# Reviewing a minibinder against a Skermanella DUF4325 protein

A tyrosine on a helix, flanked by acidic side chains, marks this site on the DUF4325 domain-containing protein from Skermanella. The design facing it is a helical minibinder of 85 residues. All structures and binding effects here are computed predictions rather than measurements.

Target sequence: MIRIDIGKDFSQVTGGRRRDSGAHSAEAFRDDLLVPALRRGGRVVVDITGPSYSMAWLEEAFGALQDLGFTSEDLSDRLEIEAKGDYRYTAEAIRGYILRSDPVVSSTE

Starting binder: MNKFENKFFKKVPKRLRKLRKELEKDPKSNSEVIKELSKFLEAVDRGKSESEIKREARKLKRALQKAPPSEEVKQVLILANLFLD

The two are predicted to dock like this:
């Protein structure tokens, strides 16, 4: 089991989507911490409590994992998002990005 | 992109309305936050464009940063930041 605390292990201050946008980008978090942890084959727990997040950052960090070769079953079984308090809403957004399981854009409008 | 966010957009406004009720218990301290939160919620509820929602979220964030600290102000700020860059 690998545990990632974003606030402690990466940054209390999140940046933009891409590395070239500056410090603490979502691409950097994904490629330097999250994907390497997932490639070790065990369970990964990501604690998201603490930092500020935008939906754009979350989408880049979590939204392309299946494009990198992880299946939805693999991610569902192995990747856990921990959140305290009102970060639980942030965790729901993350889980939607991870699994691409929320089809509501076309059905709610 | 936004299809992953739509279920999220239903729950967050509901939580924000509950937080607004708590803020209304001290309206003198929270009047600007209550005003901007109401405008932000209206923009989200009416399905305004992403740019309009981001604009209202920035105004709300400004009001939150000026308000006296409280747990409700912190909680609104966590949620408002999701709608910013």

That tyrosine, target Tyr89, initially meets binder Lys11, Val12 and Arg15 from helix 1 and Leu79 from helix 4. Lys11 and Arg15 also form salt bridges with target Glu92 and Asp86, respectively, while binder Leu82 rests against target Tyr53, Met55 and Thr90.

Swaps always name binder residues. Each mutant is built on and compared with the reference, the best design so far, and its swaps carry forward only where stated.

## 1. p.Lys11Arg + p.Arg15Pro + p.Leu79Met + p.Leu82Ala

These swaps seem to diminish predicted affinity sharply. No reliable pose emerges. Proline removes the salt bridge to target Asp86 and may distort helix 1, while alanine shortens a well-packed leucine, but neither effect is isolated.

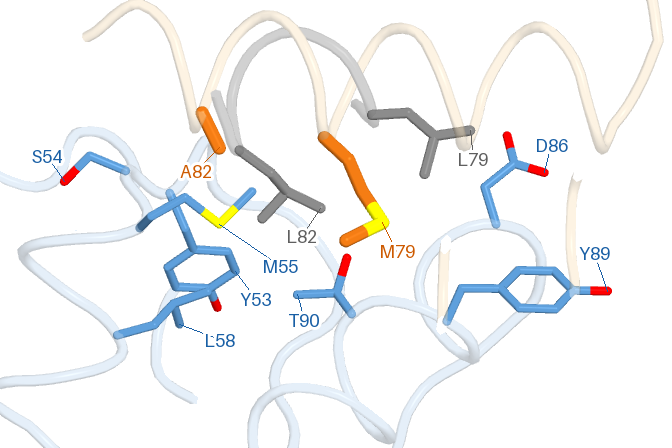
Binder p.Leu82Ala + p.Leu79Met near target Met55, Tyr89 and Thr90, with old side chains gray, new ones orange and target residues blue. In every panel, a dashed line is a polar contact in that particular model; only those that persist from model to model count as bonds in the text.

## 2. p.Ile78Ala + p.Leu84Ala

The double swap compromises computed affinity. Ala78 in helix 4 still touches target Tyr87, presumably covering less of the ring, and loop position 84 had little contact to lose. Binder Leu82 also parts from target Thr90, and new contacts elsewhere apparently fail to compensate.

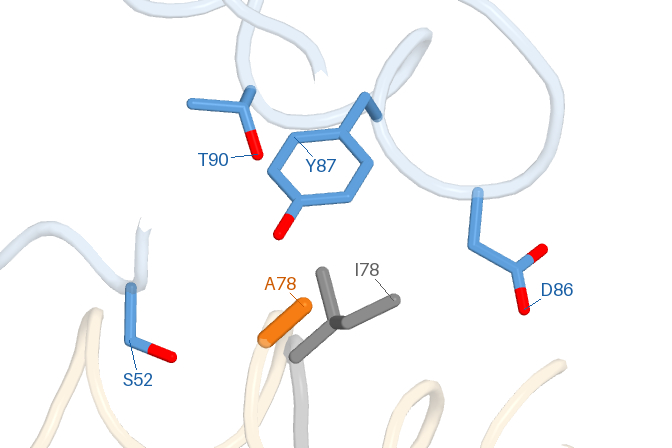
Binder p.Ile78Ala beside target Asp86 and Tyr87.

## 3. p.Asn6Ser + p.Lys7Pro + p.Lys11Arg + p.Arg62Glu

All told, this mutant is predicted to bind more strongly, and it becomes the reference. Arg11 keeps the salt bridge to target Glu92 without lysine's packing, while the other swapped residues make little or no contact. The pose shifts: binder Leu82 gains target Tyr89 and gives up backbone hydrogen bonds to target Tyr53 and Met55. No single swap can take the credit.

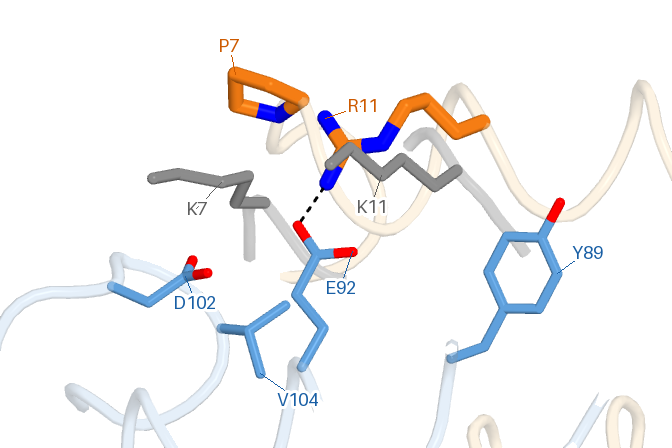
Binder p.Lys11Arg + p.Lys7Pro with target Tyr89, Glu92 and Val104.

## 4. p.Arg15Lys + p.Asn81Val

In silico, this pair should greatly lower affinity. Lys15 retains the salt bridge to target Asp86 but no longer packs against it, and Val81 in helix 4 loses asparagine's hydrogen bond to target Ser52. Either loss could matter.

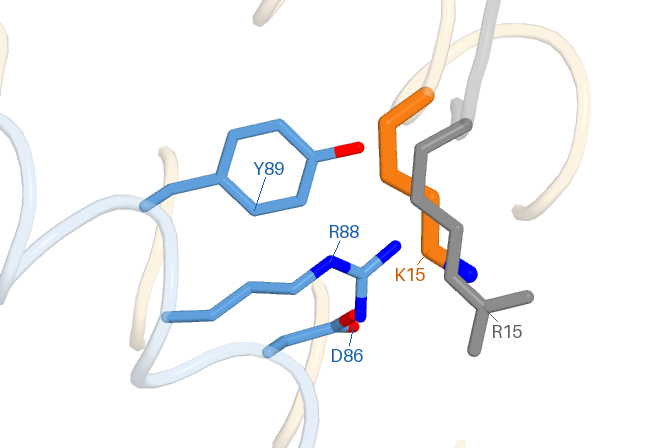
Binder p.Arg15Lys among target Asp86, Arg88 and Tyr89.

## 5. p.Val12Leu + p.Arg15Lys + p.Gln75Lys + p.Asp85Leu

This set seems to diminish modelled affinity severely. Most contacts survive, so they explain little. Lys15 recurs from mutant 4, hinting that arginine's broad guanidinium group offers more than charge, though other swaps accompany it both times.

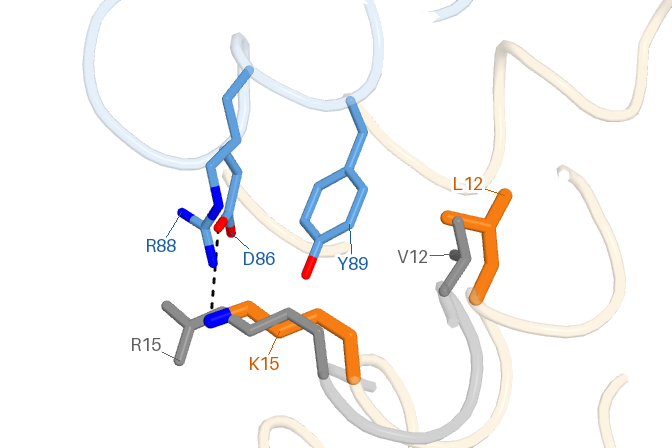
Binder p.Arg15Lys + p.Val12Leu near target Asp86, Arg88 and Tyr89.

## 6. p.Val12Ala

The p.Val12Ala swap heavily compromises predicted affinity. Valine sits against target Tyr89, whereas alanine only grazes it, and binder Leu79 loses target Asp86. This lone swap suggests that close nonpolar cover of the tyrosine ring matters.

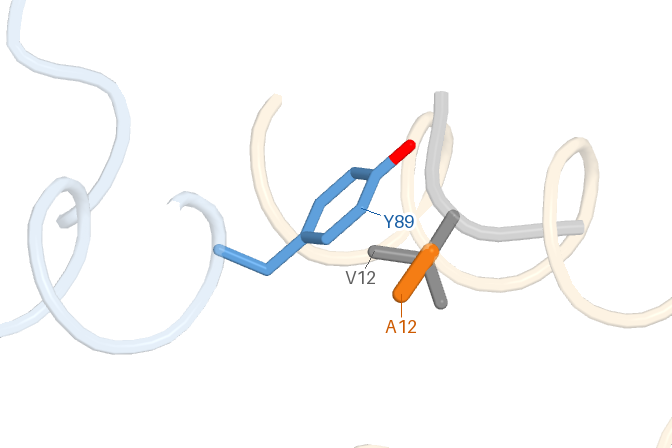
Binder p.Val12Ala beside target Tyr89.

## 7. p.Asn81Met

The p.Asn81Met mutant binds more strongly in the model and becomes the reference. Methionine trades a hydrogen bond with target Ser52 for packing against target Tyr53 and Ser54, and binder Gln75 gains a hydrogen bond to target Asp86. A long, flexible side chain may follow this target loop better than asparagine or the short valine of mutant 4.

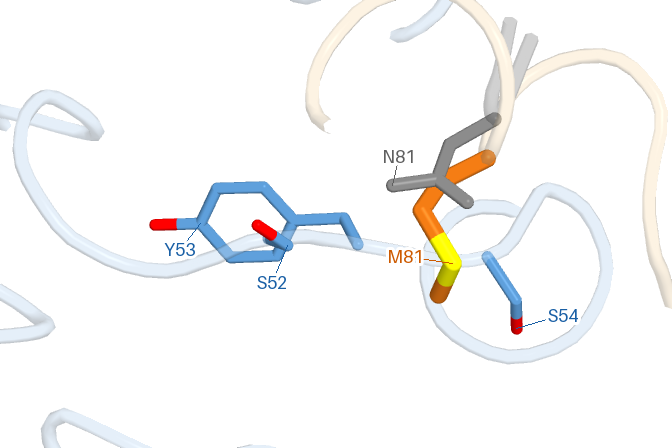
Binder p.Asn81Met alongside target Ser52, Tyr53 and Ser54.

## 8. p.Gln75Trp + p.Leu79Val

In silico, these swaps should lower affinity steeply. The binder cannot be placed with confidence. Tryptophan may crowd target Asp86, glutamine's hydrogen-bond partner, while valine may fall short of leucine's reach to target Tyr89.

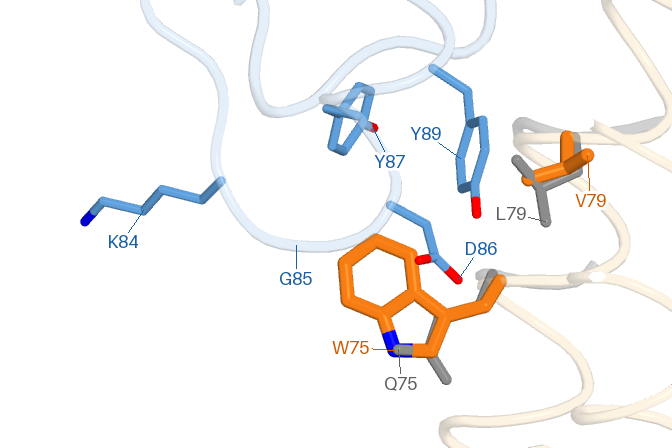
Binder p.Gln75Trp + p.Leu79Val near target Asp86, Tyr87 and Tyr89.

## 9. p.Phe8Ile + p.Asp85Glu

This pair seems to diminish predicted affinity. Phe8 in helix 1 spans target Tyr89, Glu92 and Ala93, whereas isoleucine reaches only Ala93. Binder position 85 stays peripheral, making the lost aromatic surface the likelier cause.

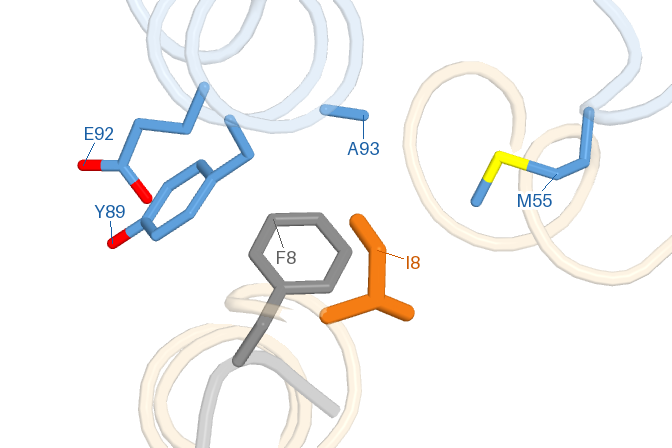
Binder p.Phe8Ile with target Tyr89, Glu92 and Ala93.

## 10. p.Pro13Val + p.Gln75Gly

The double swap boosts computed affinity, and both changes enter the reference. Gly75 surrenders the hydrogen bond to target Asp86, but binder Phe9, Lys74 and Ile78 gain packing against target Met55, Tyr87 and Asp86, respectively. Val13 makes no steady contact. Glycine may let helix 4 settle closer, or removing proline may regularize helix 1.

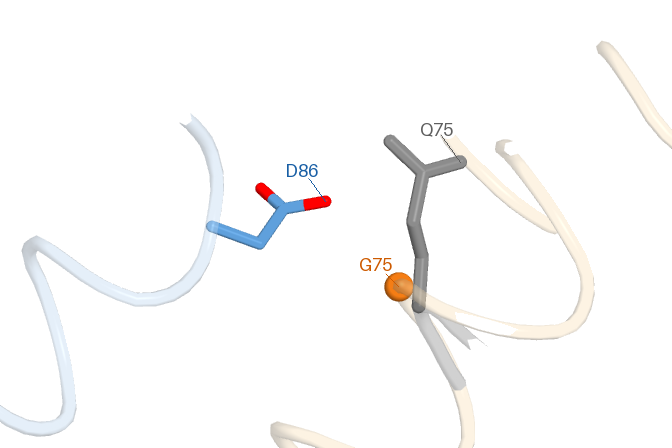
Binder p.Gln75Gly beside target Asp86.

## 11. p.Leu82Gln

Overall, the p.Leu82Gln mutant is expected to bind more weakly. Leucine nestles among target Met55, Tyr89 and Thr90, while glutamine only brushes this region. A polar amide probably suits the largely nonpolar patch poorly.

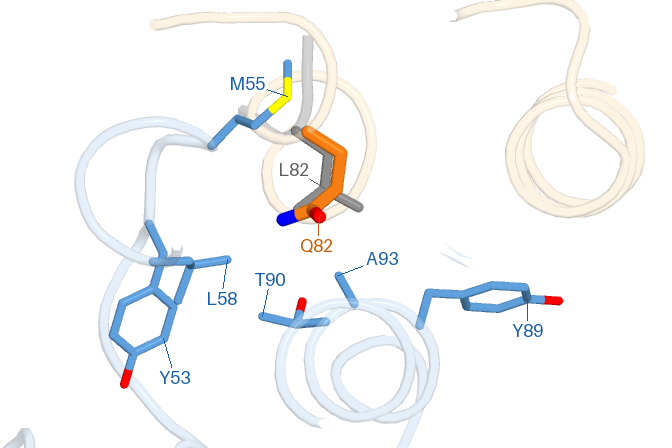
Binder p.Leu82Gln among target Met55, Tyr89 and Thr90.

## 12. p.Arg11Ile + p.Lys74Pro + p.Leu79Phe + p.Asp85Val

By computation, this set should lower affinity drastically. Without a dependable pose, the reasons are tentative. Ile11 cannot form a salt bridge with target Glu92, and Pro74 removes the helix 4 lysine that hydrogen-bonds to target Tyr87 and the backbone of target Gly50.

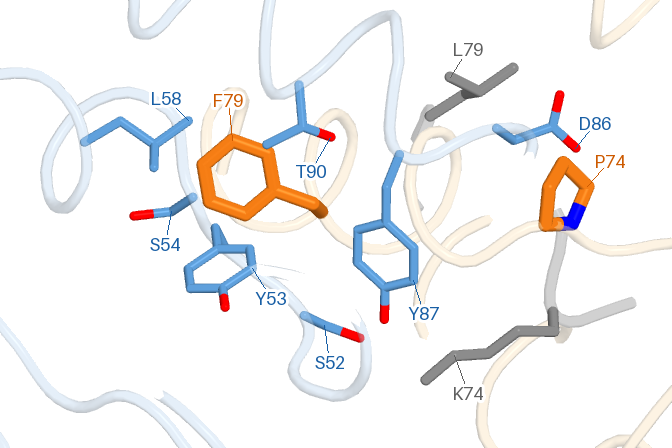
Binder p.Leu79Phe + p.Lys74Pro, laid onto the reference pose, near target Ser52, Asp86 and Tyr87.

## 13. p.Phe8Leu + p.Leu82Lys

These swaps seem to diminish modelled affinity greatly. No trustworthy complex results. Lysine would bring a charge into leucine's place beside target Met55 and Tyr89, plausibly a greater penalty than glutamine, although losing the Phe8 ring may contribute.

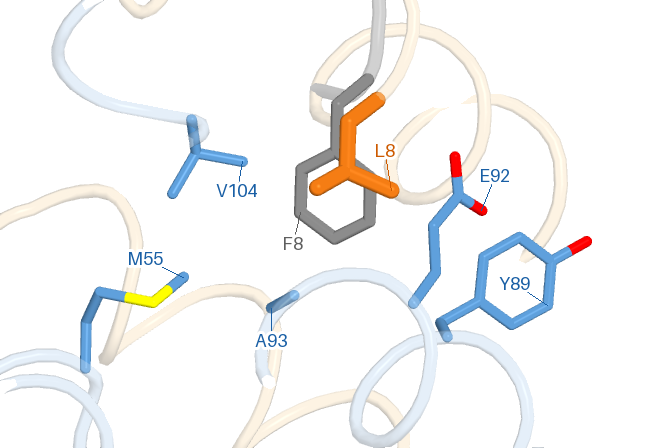
Binder p.Phe8Leu, laid onto the reference pose, with target Tyr89, Glu92 and Ala93.

## 14. p.Leu77Phe + p.Asp85Gly

This pair compromises predicted affinity. Phe77 in helix 4 gains packing against target Ser52, and Gly85 remains marginal. However, binder Lys74 loses its hydrogen bond to target Gly50, and binder Met81 loses target Tyr53. The larger ring may displace its neighbors from this loop.

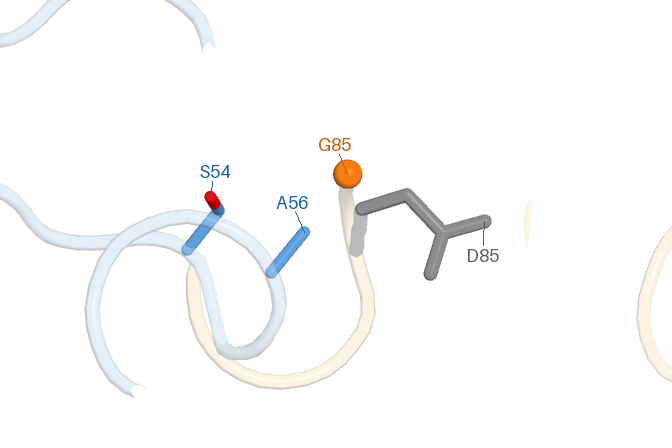
Binder p.Asp85Gly near target Ser54 and Ala56.

## 15. p.Ser6Asn + p.Phe8Leu + p.Val12Ile + p.Leu64Val

All told, this mutant is predicted to bind about as well as the reference, which stays unchanged. Ile12 preserves contact with target Tyr89, and Leu8 retains target Glu92 and Ala93. Asn6 and Val64 lie off the interface. Leucine's acceptability here points toward Lys82 as the main problem in mutant 13.

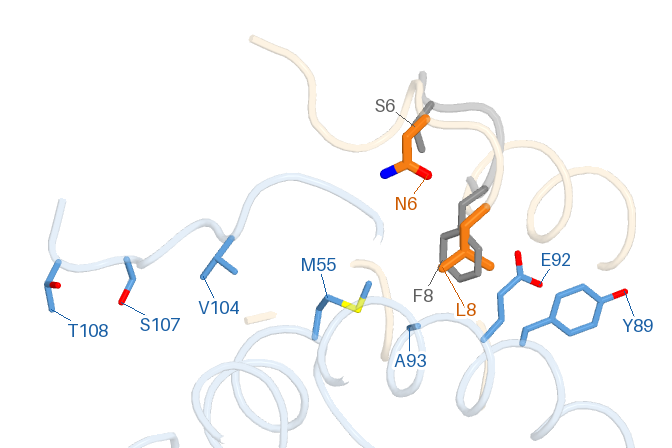
Binder p.Phe8Leu + p.Ser6Asn with target Glu92, Ala93 and Val104.

## 16. p.Phe4Met + p.Phe9Ile + p.Leu79Ala + p.Leu82Tyr

In silico, these swaps should lower affinity by a wide margin. The pose is uncertain. Ala79 may uncover target Tyr89, Tyr82 may overfill leucine's space, and Ile9 removes a ring that meets target Met55 and Val104.

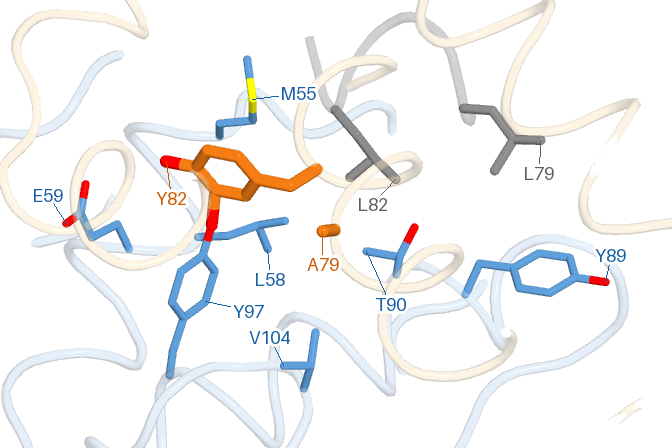
Binder p.Leu82Tyr + p.Leu79Ala near target Met55, Tyr89 and Thr90.

## 17. p.Phe8Ser + p.Arg11Lys + p.Ile78Gln + p.Leu82Phe

This combination seems to diminish computed affinity sharply. No convincing binding arrangement appears. Polar residues replace two hydrophobic contacts, at binder positions 8 and 78, and Phe82 may be too bulky, but the contributions cannot be separated.

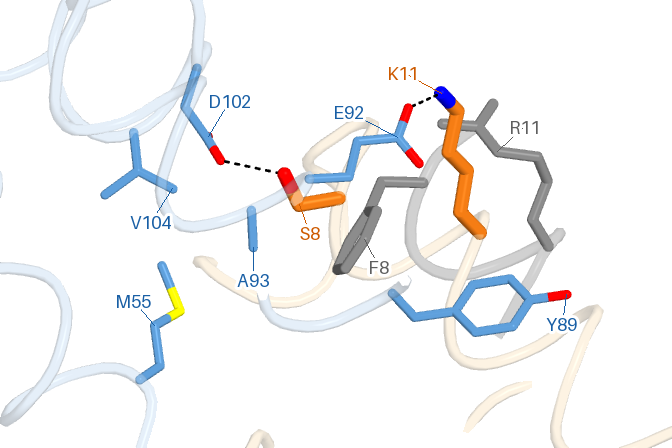
Binder p.Phe8Ser + p.Arg11Lys with target Tyr89, Glu92 and Ala93.

## 18. p.Phe8Trp + p.Arg11Gln + p.Leu19Arg + p.Leu82Gln

These swaps severely compromise predicted affinity. Arg19 in helix 1 adds a salt bridge to target Asp86, and the other three new residues each form a hydrogen bond. Yet the salt bridge to target Glu92 disappears, as does binder Phe9's packing against target Met55 and Val104. The new polar contacts apparently do not repay those losses.

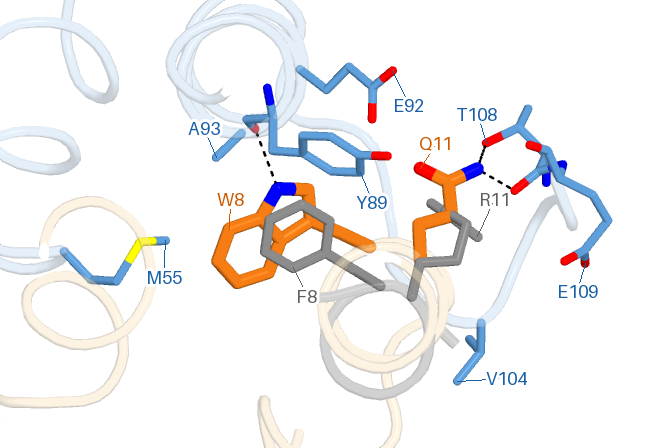
Binder p.Phe8Trp + p.Arg11Gln near target Met55, Glu92 and Thr108.

## What the target asks of a binder

The best design overall is mutant 10: MNKFESPFFKRVVKRLRKLRKELEKDPKSNSEVIKELSKFLEAVDRGKSESEIKREARKLKEALQKAPPSEEVKGVLILAMLFLD

It carries p.Asn6Ser + p.Lys7Pro + p.Lys11Arg + p.Pro13Val + p.Arg62Glu + p.Gln75Gly + p.Asn81Met. Its interface is confidently modelled, and its predicted binding is far better than the starting design's.

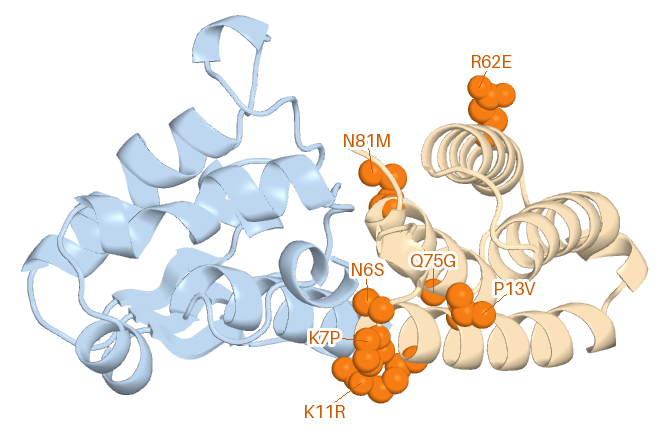
The whole final complex, with the target pale blue, the binder pale orange and side chains that differ from the start as orange spheres.

The predictions favor close hydrophobic cover of target Tyr89 and Met55, supplied by binder Phe8, Phe9 and Val12 in helix 1 and Leu79 and Leu82 in helix 4. Single swaps give the firmest guidance: valine over alanine at binder position 12, leucine over glutamine at 82, and methionine over asparagine at 81, facing the target loop around Tyr53. Binder Leu8 and Ile12 appear tolerable, though that rests on one combined mutant.

Around this core, the favored design pairs binder Arg11 with target Glu92 and binder Arg15 with target Asp86, while binder Lys74 and Ile78 hold target Tyr87. A small residue at binder position 75 may help, although glycine is never tested alone.

The predictions argue against trimming the core to alanine, placing polar or aromatic residues at binder position 82, and introducing proline into the contacting helices. Much of that evidence comes from combined swaps, so the individual penalties remain uncertain. Extra hydrogen bonds and salt bridges appear to be no dependable substitute for the packing and charge pairs already in place.